Q: The target is dynein light chain from Hepatospora eriocheir: MGEVKKIKFKSKNVKKILLDFVLEIFANFKEESLPERVNIIKDKLDEKFDGGWNVWCGKHITGVCTYITRTFIEFEHDEVFYTIYQTYTPK

The starting minibinder is: SRRRARFFRSIRSLLLSDRVELRSGGFLVDFEFDRRNDLNVEISRLDPRGRPVSVEAVMSFGNHDPSRDDRRARRRVARAAIRAVDRTLDRLE

A model of the two together, with the target as the first chain:
């Protein structure tokens, strides 16, 4: 099972440009490990949007966080859960 | 909880050394500040001999302005990471 595109988004009120960008990142994943995926997502978000992006992934991740409005994405891809959000925007 | 309190007591070491490894309930938790001053966390399951056998979760926290290298901001991130890890370990167990 190479690429399995099963993305379930649980978040509402997310900036469309952000969501589209994240979907593109995941469309390009192949066999990257969890640490590699976190690094890739983090690097691309920091480069494109600047600032303090937070990326969690794992089989059973959970937490409470505060975030900049419209930047919180929570979803499942291939039975791995992801949480992505921004807490800081550089000027 | 005793696990969360133990993790909070490790914050000073984390802030001084940029890295701490903690073991809890069959898991190894590695906290590390990287060169961007982001806090990275890796949770691995341990085998009966105490060796990590699989990565169960990875987190990266970047909730401070890098141009304002502030010990308070690093402590805030460390506390947030510990809370997320504590809850995640509950789910993994």
């Amino acid at each position: 099972m190479g690429e399995v595109k099963k993305i379930k988004f649980k978040s509402k009120n997310v900036k469309k440009i952000l969501l589209d960008f994240v979907l593109e990142i995941f469309a390009n994943f192949k066999e990257e490990s969890l640490p590699e995926r976190v690094n890739i997502i983090k690097d691309k978000l920091d480069e494109k949007f600047d600032g303090g992006w937070n990326v969690w992934c794992g089989k059973h991740i959970t937490g409470v966080c505060t975030y900049i409005t419209r930047t919180f994405i929570e979803f499942e891809h291939d039975e791995v859960f992801y949480t992505i959000y921004q807490t800081y925007t550089p000027k | 909880s005793r696990r969360r309190a133990r993790f909070f007591r490790s914050i000073r070491s984390l802030l001084l050394s940029d890295r701490v490894e903690l073991r809890s309930g069959g898991f190894l938790v590695d906290f590390e500040f990287d060169r961007r001053n982001d806090l990275n966390v890796e949770i691995s399951r341990l085998d009966p001999r105490g060796r990590p056998v699989s990565v169960e979760a990875v987190m990266s926290f970047g909730n401070h302005d890098p141009s304002r290298d502030d010990r308070r901001a690093r402590r805030r991130v460390a506390r947030a990471a510990i809370r997320a890890v504590d809850r995640t370990l509950d789910r993994l167990e």

A: All structures and binding effects here are computed estimates that only experiments could confirm.

Q: Should I expect His64Arg in the binder to boost binding?

A: Yes, a boost is predicted. This loop histidine only grazes the target's Tyr88. Arginine lies against Tyr88, makes a backbone hydrogen bond to it and forms a salt bridge with the target's Asp46. Its reach and charge probably outweigh a contact lost between binder Arg91 and target His60. This variant becomes the parent, the design that further substitutions build on.

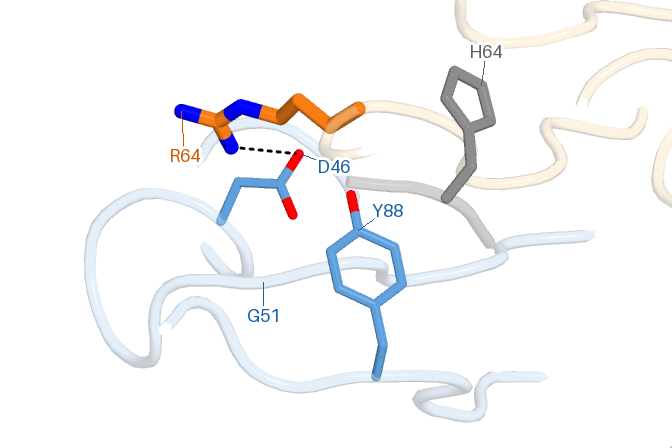
His64Arg near target Asp46 and Tyr88, with the old side chain overlaid in gray, the new one orange and target residues blue. The close-ups each come from a single predicted structure, whose polar contacts are dashed; only those that persist from model to model count as bonds in the text.

Q: What's the binding verdict on Val58Pro?

A: Unfavorable: much weaker predicted binding, with no reliable pose. Val58, in the binder's fourth strand, touches the target's Leu34, Pro35 and Val38 and forms a backbone hydrogen bond with its Cys57. Proline lacks an amide hydrogen and bends strands, so it probably disrupts that pairing.

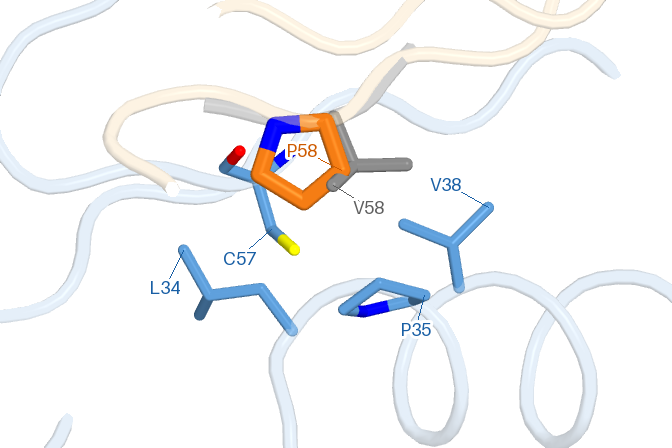
Val58Pro on the parent's pose, with target Leu34, Pro35, Val38 and Cys57.

Q: Could Gly62Leu raise the binder's predicted affinity?

A: No, it is predicted to reduce binding sharply, and the complex cannot be modelled with confidence. Gly62, in the loop just after that strand, makes a backbone hydrogen bond to the target's Asn54. So close an approach may leave no room for a side chain.

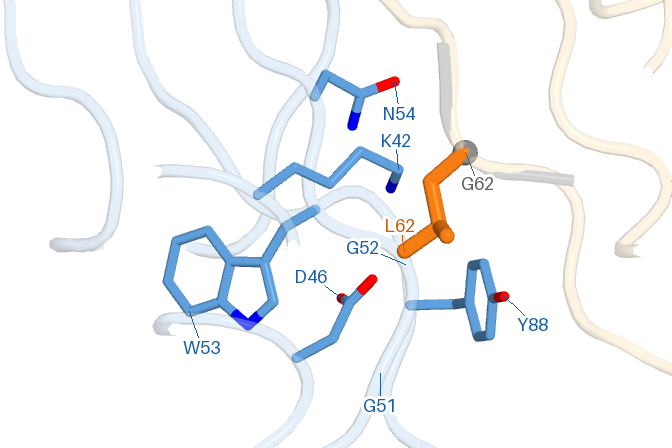
Gly62Leu on the parent's pose, with target Lys42, Trp53, Asn54 and Tyr88.

Q: Is the Thr88Met variant expected to bind less or more tightly than the parent?

A: About equally, by prediction, so the parent stays. Thr88, in the binder's second helix, rests against the target's Ile61 and hydrogen-bonds to the backbone of its Thr62. Methionine keeps only the Ile61 contact, but its long nonpolar chain may make up for the missing bond.

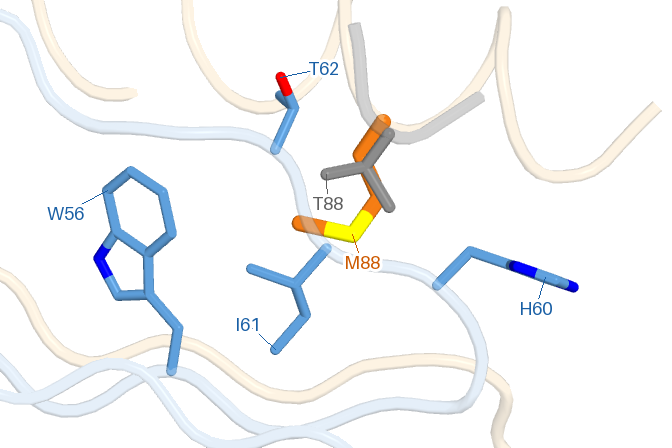
Thr88Met with target Ile61 and Thr62.

Q: Should I expect Ser60Leu to strengthen binding?

A: No, expect a steep decline, with no dependable pose. Ser60, in the fourth strand, sits against the target's Lys42 and pairs backbone to backbone with its Val55. Leucine is probably too bulky to let the strands meet.

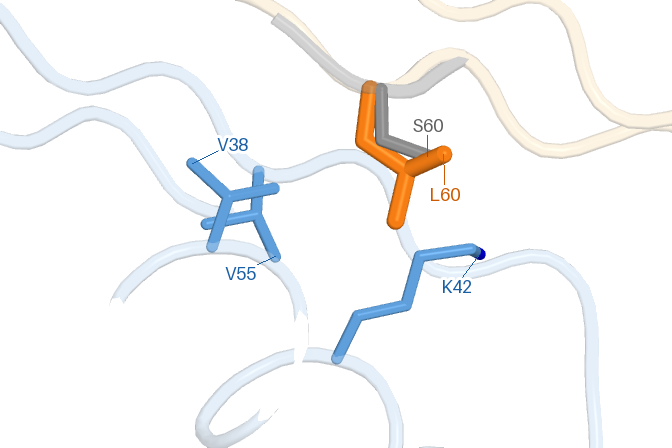
Ser60Leu on the parent's pose, with target Val38, Lys42 and Val55.

Q: What's the verdict on Phe61Leu?

A: Unfavorable: weaker binding is predicted. Phe61, on the same strand, leans on the target's Trp56. Leucine still reaches Trp56 and also touches Asn54, but the salt bridge from binder Glu56 to target Lys59 disappears. A flat phenyl ring may fit the tryptophan better than a branched chain.

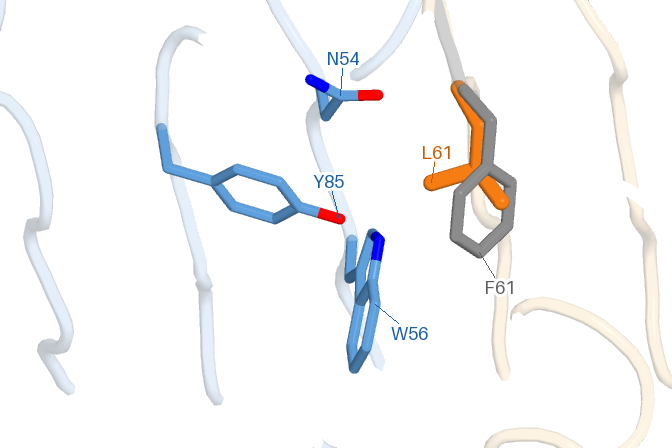
Phe61Leu with target Asn54, Trp56 and Tyr85.

Q: Could Val58Tyr boost the computed affinity?

A: No, binding is expected to stay level, and the parent keeps valine. Tyrosine preserves the contacts with the target's Leu34, Pro35 and Val38, along with the backbone bond to Cys57. This site seems to tolerate a larger side chain provided the strand can still pair.

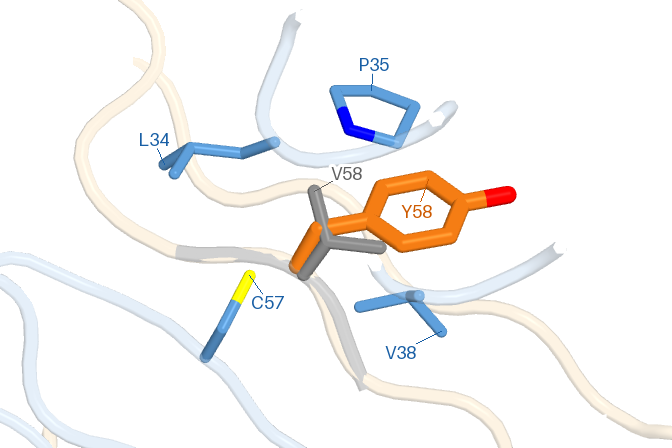
Val58Tyr with target Leu34, Pro35, Val38 and Cys57.

Q: Is the Ala84Phe variant predicted to be a weaker or stronger binder than the parent?

A: Far weaker, as modelled. Ala84, in the second helix, touches the target's Trp56. Phenylalanine keeps that contact and adds the target's Val64, but binder Arg87 loses Val64, and binder Thr88 loses both Ile61 and its hydrogen bond to Thr62. The ring probably wedges the helix away from the target.

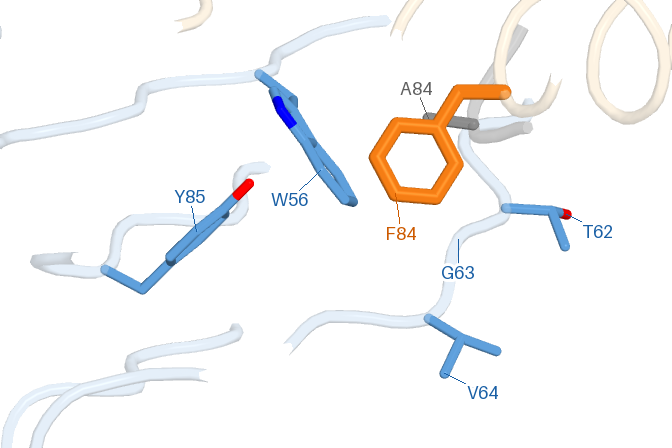
Ala84Phe with target Trp56, Thr62 and Val64.

Q: Should I expect a boost from Ser60Asp?

A: No, expect a large decline, and no trustworthy pose emerges. The target's Lys42 might seem to invite an acid, but serine sits right where the binder's strand meets target Val55. Aspartate probably crowds that space, as leucine seems to, and partly burying its charge would add to the cost.

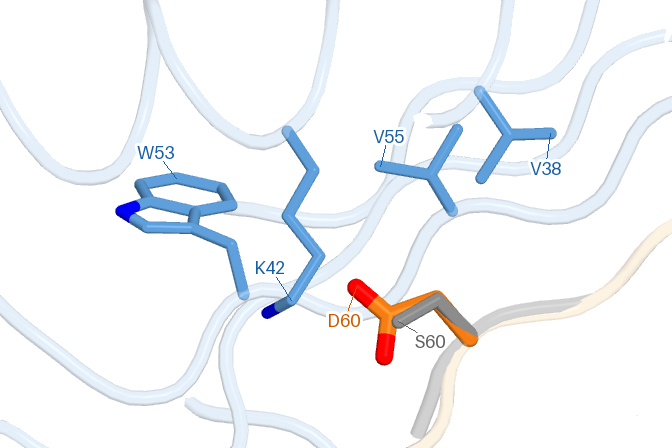
Ser60Asp on the parent's pose, with target Val38, Lys42 and Val55.

Q: What's the binding verdict on Thr88Val?

A: Unfavorable: weaker computed binding. Valine mimics threonine's shape and holds the target's Ile61, but has no hydroxyl for the Thr62 backbone. Binder Arg87 also slips off the target's Thr62 and Val64. Methionine gives up the same hydrogen bond without a clear cost, so perhaps valine is too short to compensate.

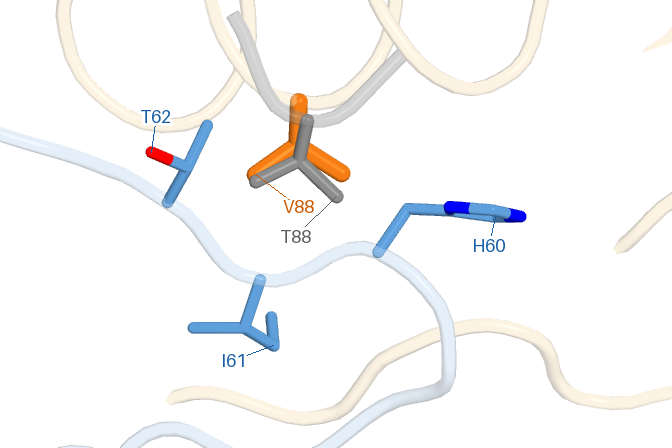
Thr88Val with target His60, Ile61 and Thr62.

Q: Could Asp65Glu improve the modelled affinity?

A: No, predicted binding stays level, so aspartate remains. This loop residue merely brushes the target's Tyr88, and glutamate finds no lasting contact. The position appears to contribute little with either acid.

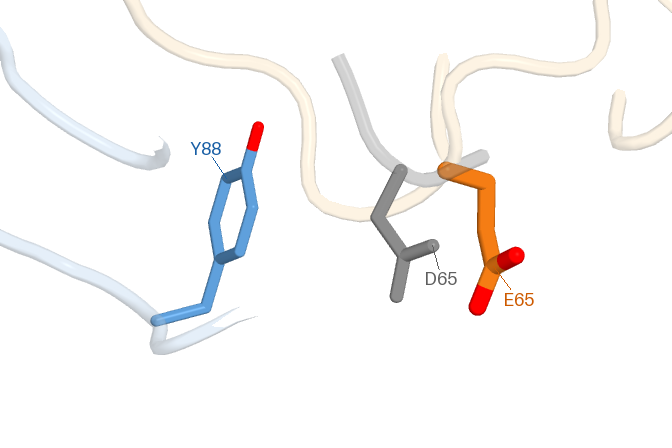
Asp65Glu with target Tyr88.

Q: Is the Glu56Asp variant expected to bind less or more tightly than the parent?

A: More tightly, by prediction, and it becomes the parent. Both acids, in the fourth strand, lie against the target's Lys59 and make a salt bridge and a backbone hydrogen bond with it. Binder Arg36 meanwhile loses its bridge to target Asp46. The contacts don't explain the gain, though a shorter side chain may sacrifice less flexibility on binding.

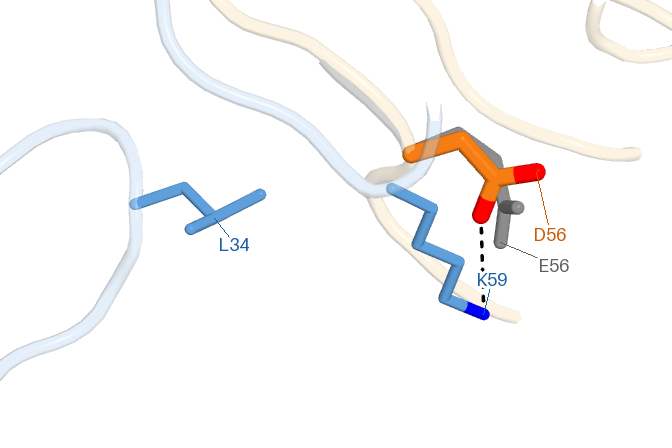
Glu56Asp with target Leu34 and Lys59.

Q: Should I expect Arg36Gly to boost binding?

A: No, expect a decline. Arg36 reaches from a binder loop to form a salt bridge with Asp43 on a target helix, whereas glycine makes no stable contact. Losing the charge pairing probably accounts for the drop, and glycine may also loosen the loop.

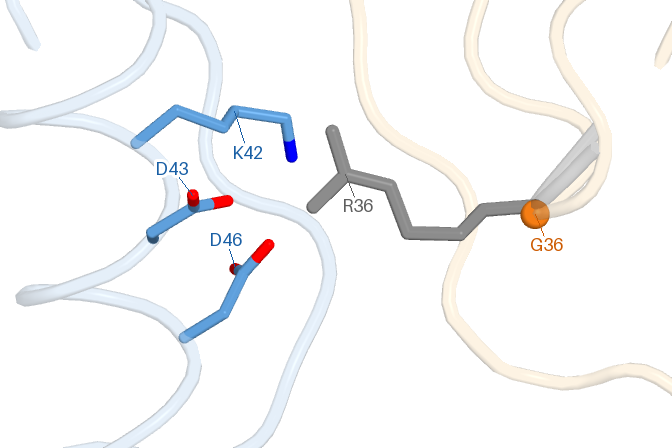
Arg36Gly with target Lys42, Asp43 and Asp46.

Q: What's the verdict on Arg87Ala?

A: Indifferent: no real change is predicted, and the parent keeps arginine. From the second helix, Arg87 lies across the target's Thr62, Gly63 and Val64, while alanine touches only Thr62. The extra contacts apparently add little.

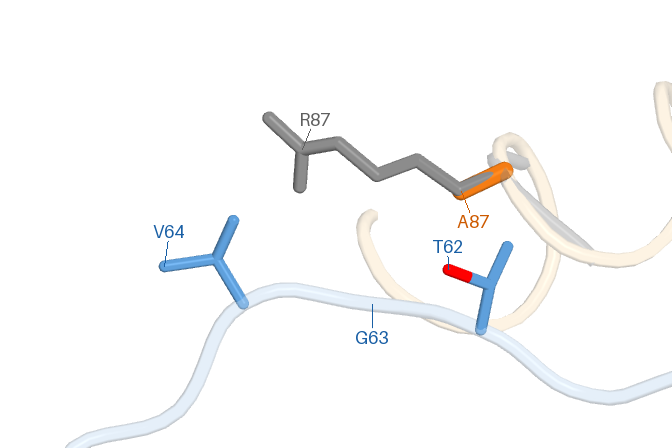
Arg87Ala with target Thr62, Gly63 and Val64.

Q: Could Phe61Tyr raise the predicted affinity?

A: No, it is expected to reduce binding greatly, and no credible pose is found. Tyrosine adds only a hydroxyl to the ring that meets the target's Trp56, but that group may clash or be buried without a partner. Together with the leucine result, this suggests a snug, nonpolar site.

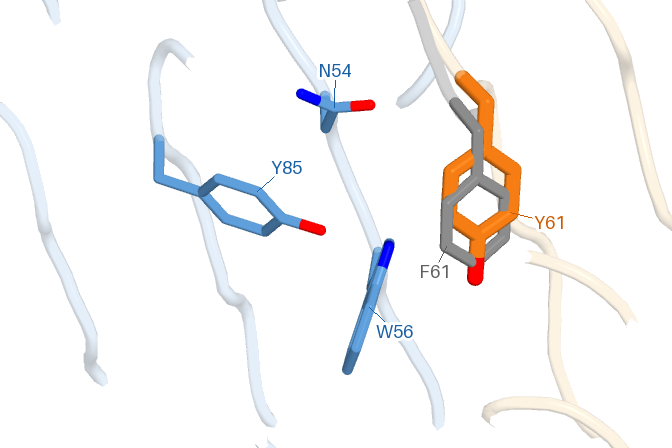
Phe61Tyr on the parent's pose, with target Asn54, Trp56 and Tyr85.

Q: Is the Ser60Ala variant predicted to bind less or more tightly than the parent?

A: More tightly, as computed, so alanine is kept. It retains serine's contact with the target's Lys42 and the backbone bond to Val55. With the contacts unchanged, the reason is uncertain, but a cramped site that disfavors buried polar groups would fit all three substitutions here.

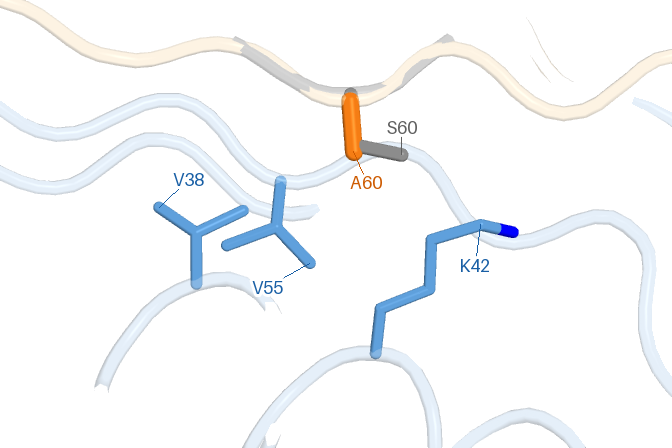
Ser60Ala with target Val38, Lys42 and Val55.

Q: Which design is best overall?

A: The one carrying Glu56Asp, Ser60Ala and His64Arg. It has a confidently modelled interface and is predicted to bind far better than the start.

Its sequence is: SRRRARFFRSIRSLLLSDRVELRSGGFLVDFEFDRRNDLNVEISRLDPRGRPVSVDAVMAFGNRDPSRDDRRARRRVARAAIRAVDRTLDRLE

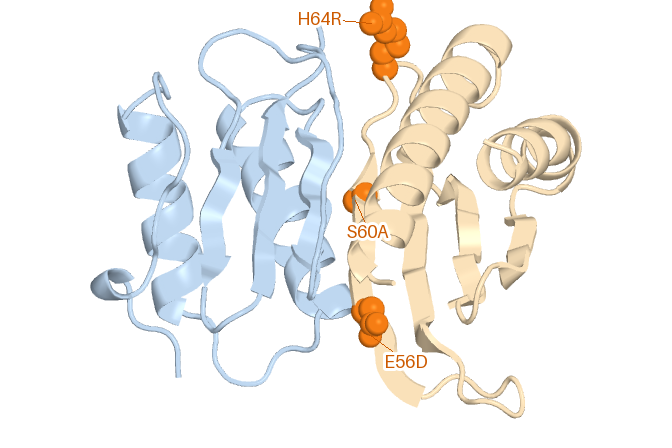
The whole final complex, with the target pale blue, the binder pale orange and the substituted side chains as orange spheres.

Q: What does this target want from a binder?

A: The predictions favor an unbroken strand and adjoining loop, with binder positions 56, 58, 60 and 62 bonding to the backbone of target Lys59, Cys57, Val55 and Trp53. Aspartate is preferred at 56, valine or tyrosine at 58, alanine at 60 and glycine at 62. The target's Trp56 is best met by binder Phe61 and a small residue at 84, while threonine or methionine at 88 covers its Ile61.

At the edges, the predictions favor Arg36 facing the target's Asp43 and Asp46, and Arg64 against its Tyr88, although Arg64's salt bridge is absent from the final model. Binder positions 65 and 87 seem more forgiving. The predictions disfavor proline at 58, bulk at 60, 62 or 84, an acid at 60, leucine or tyrosine at 61, valine at 88 and glycine at 36.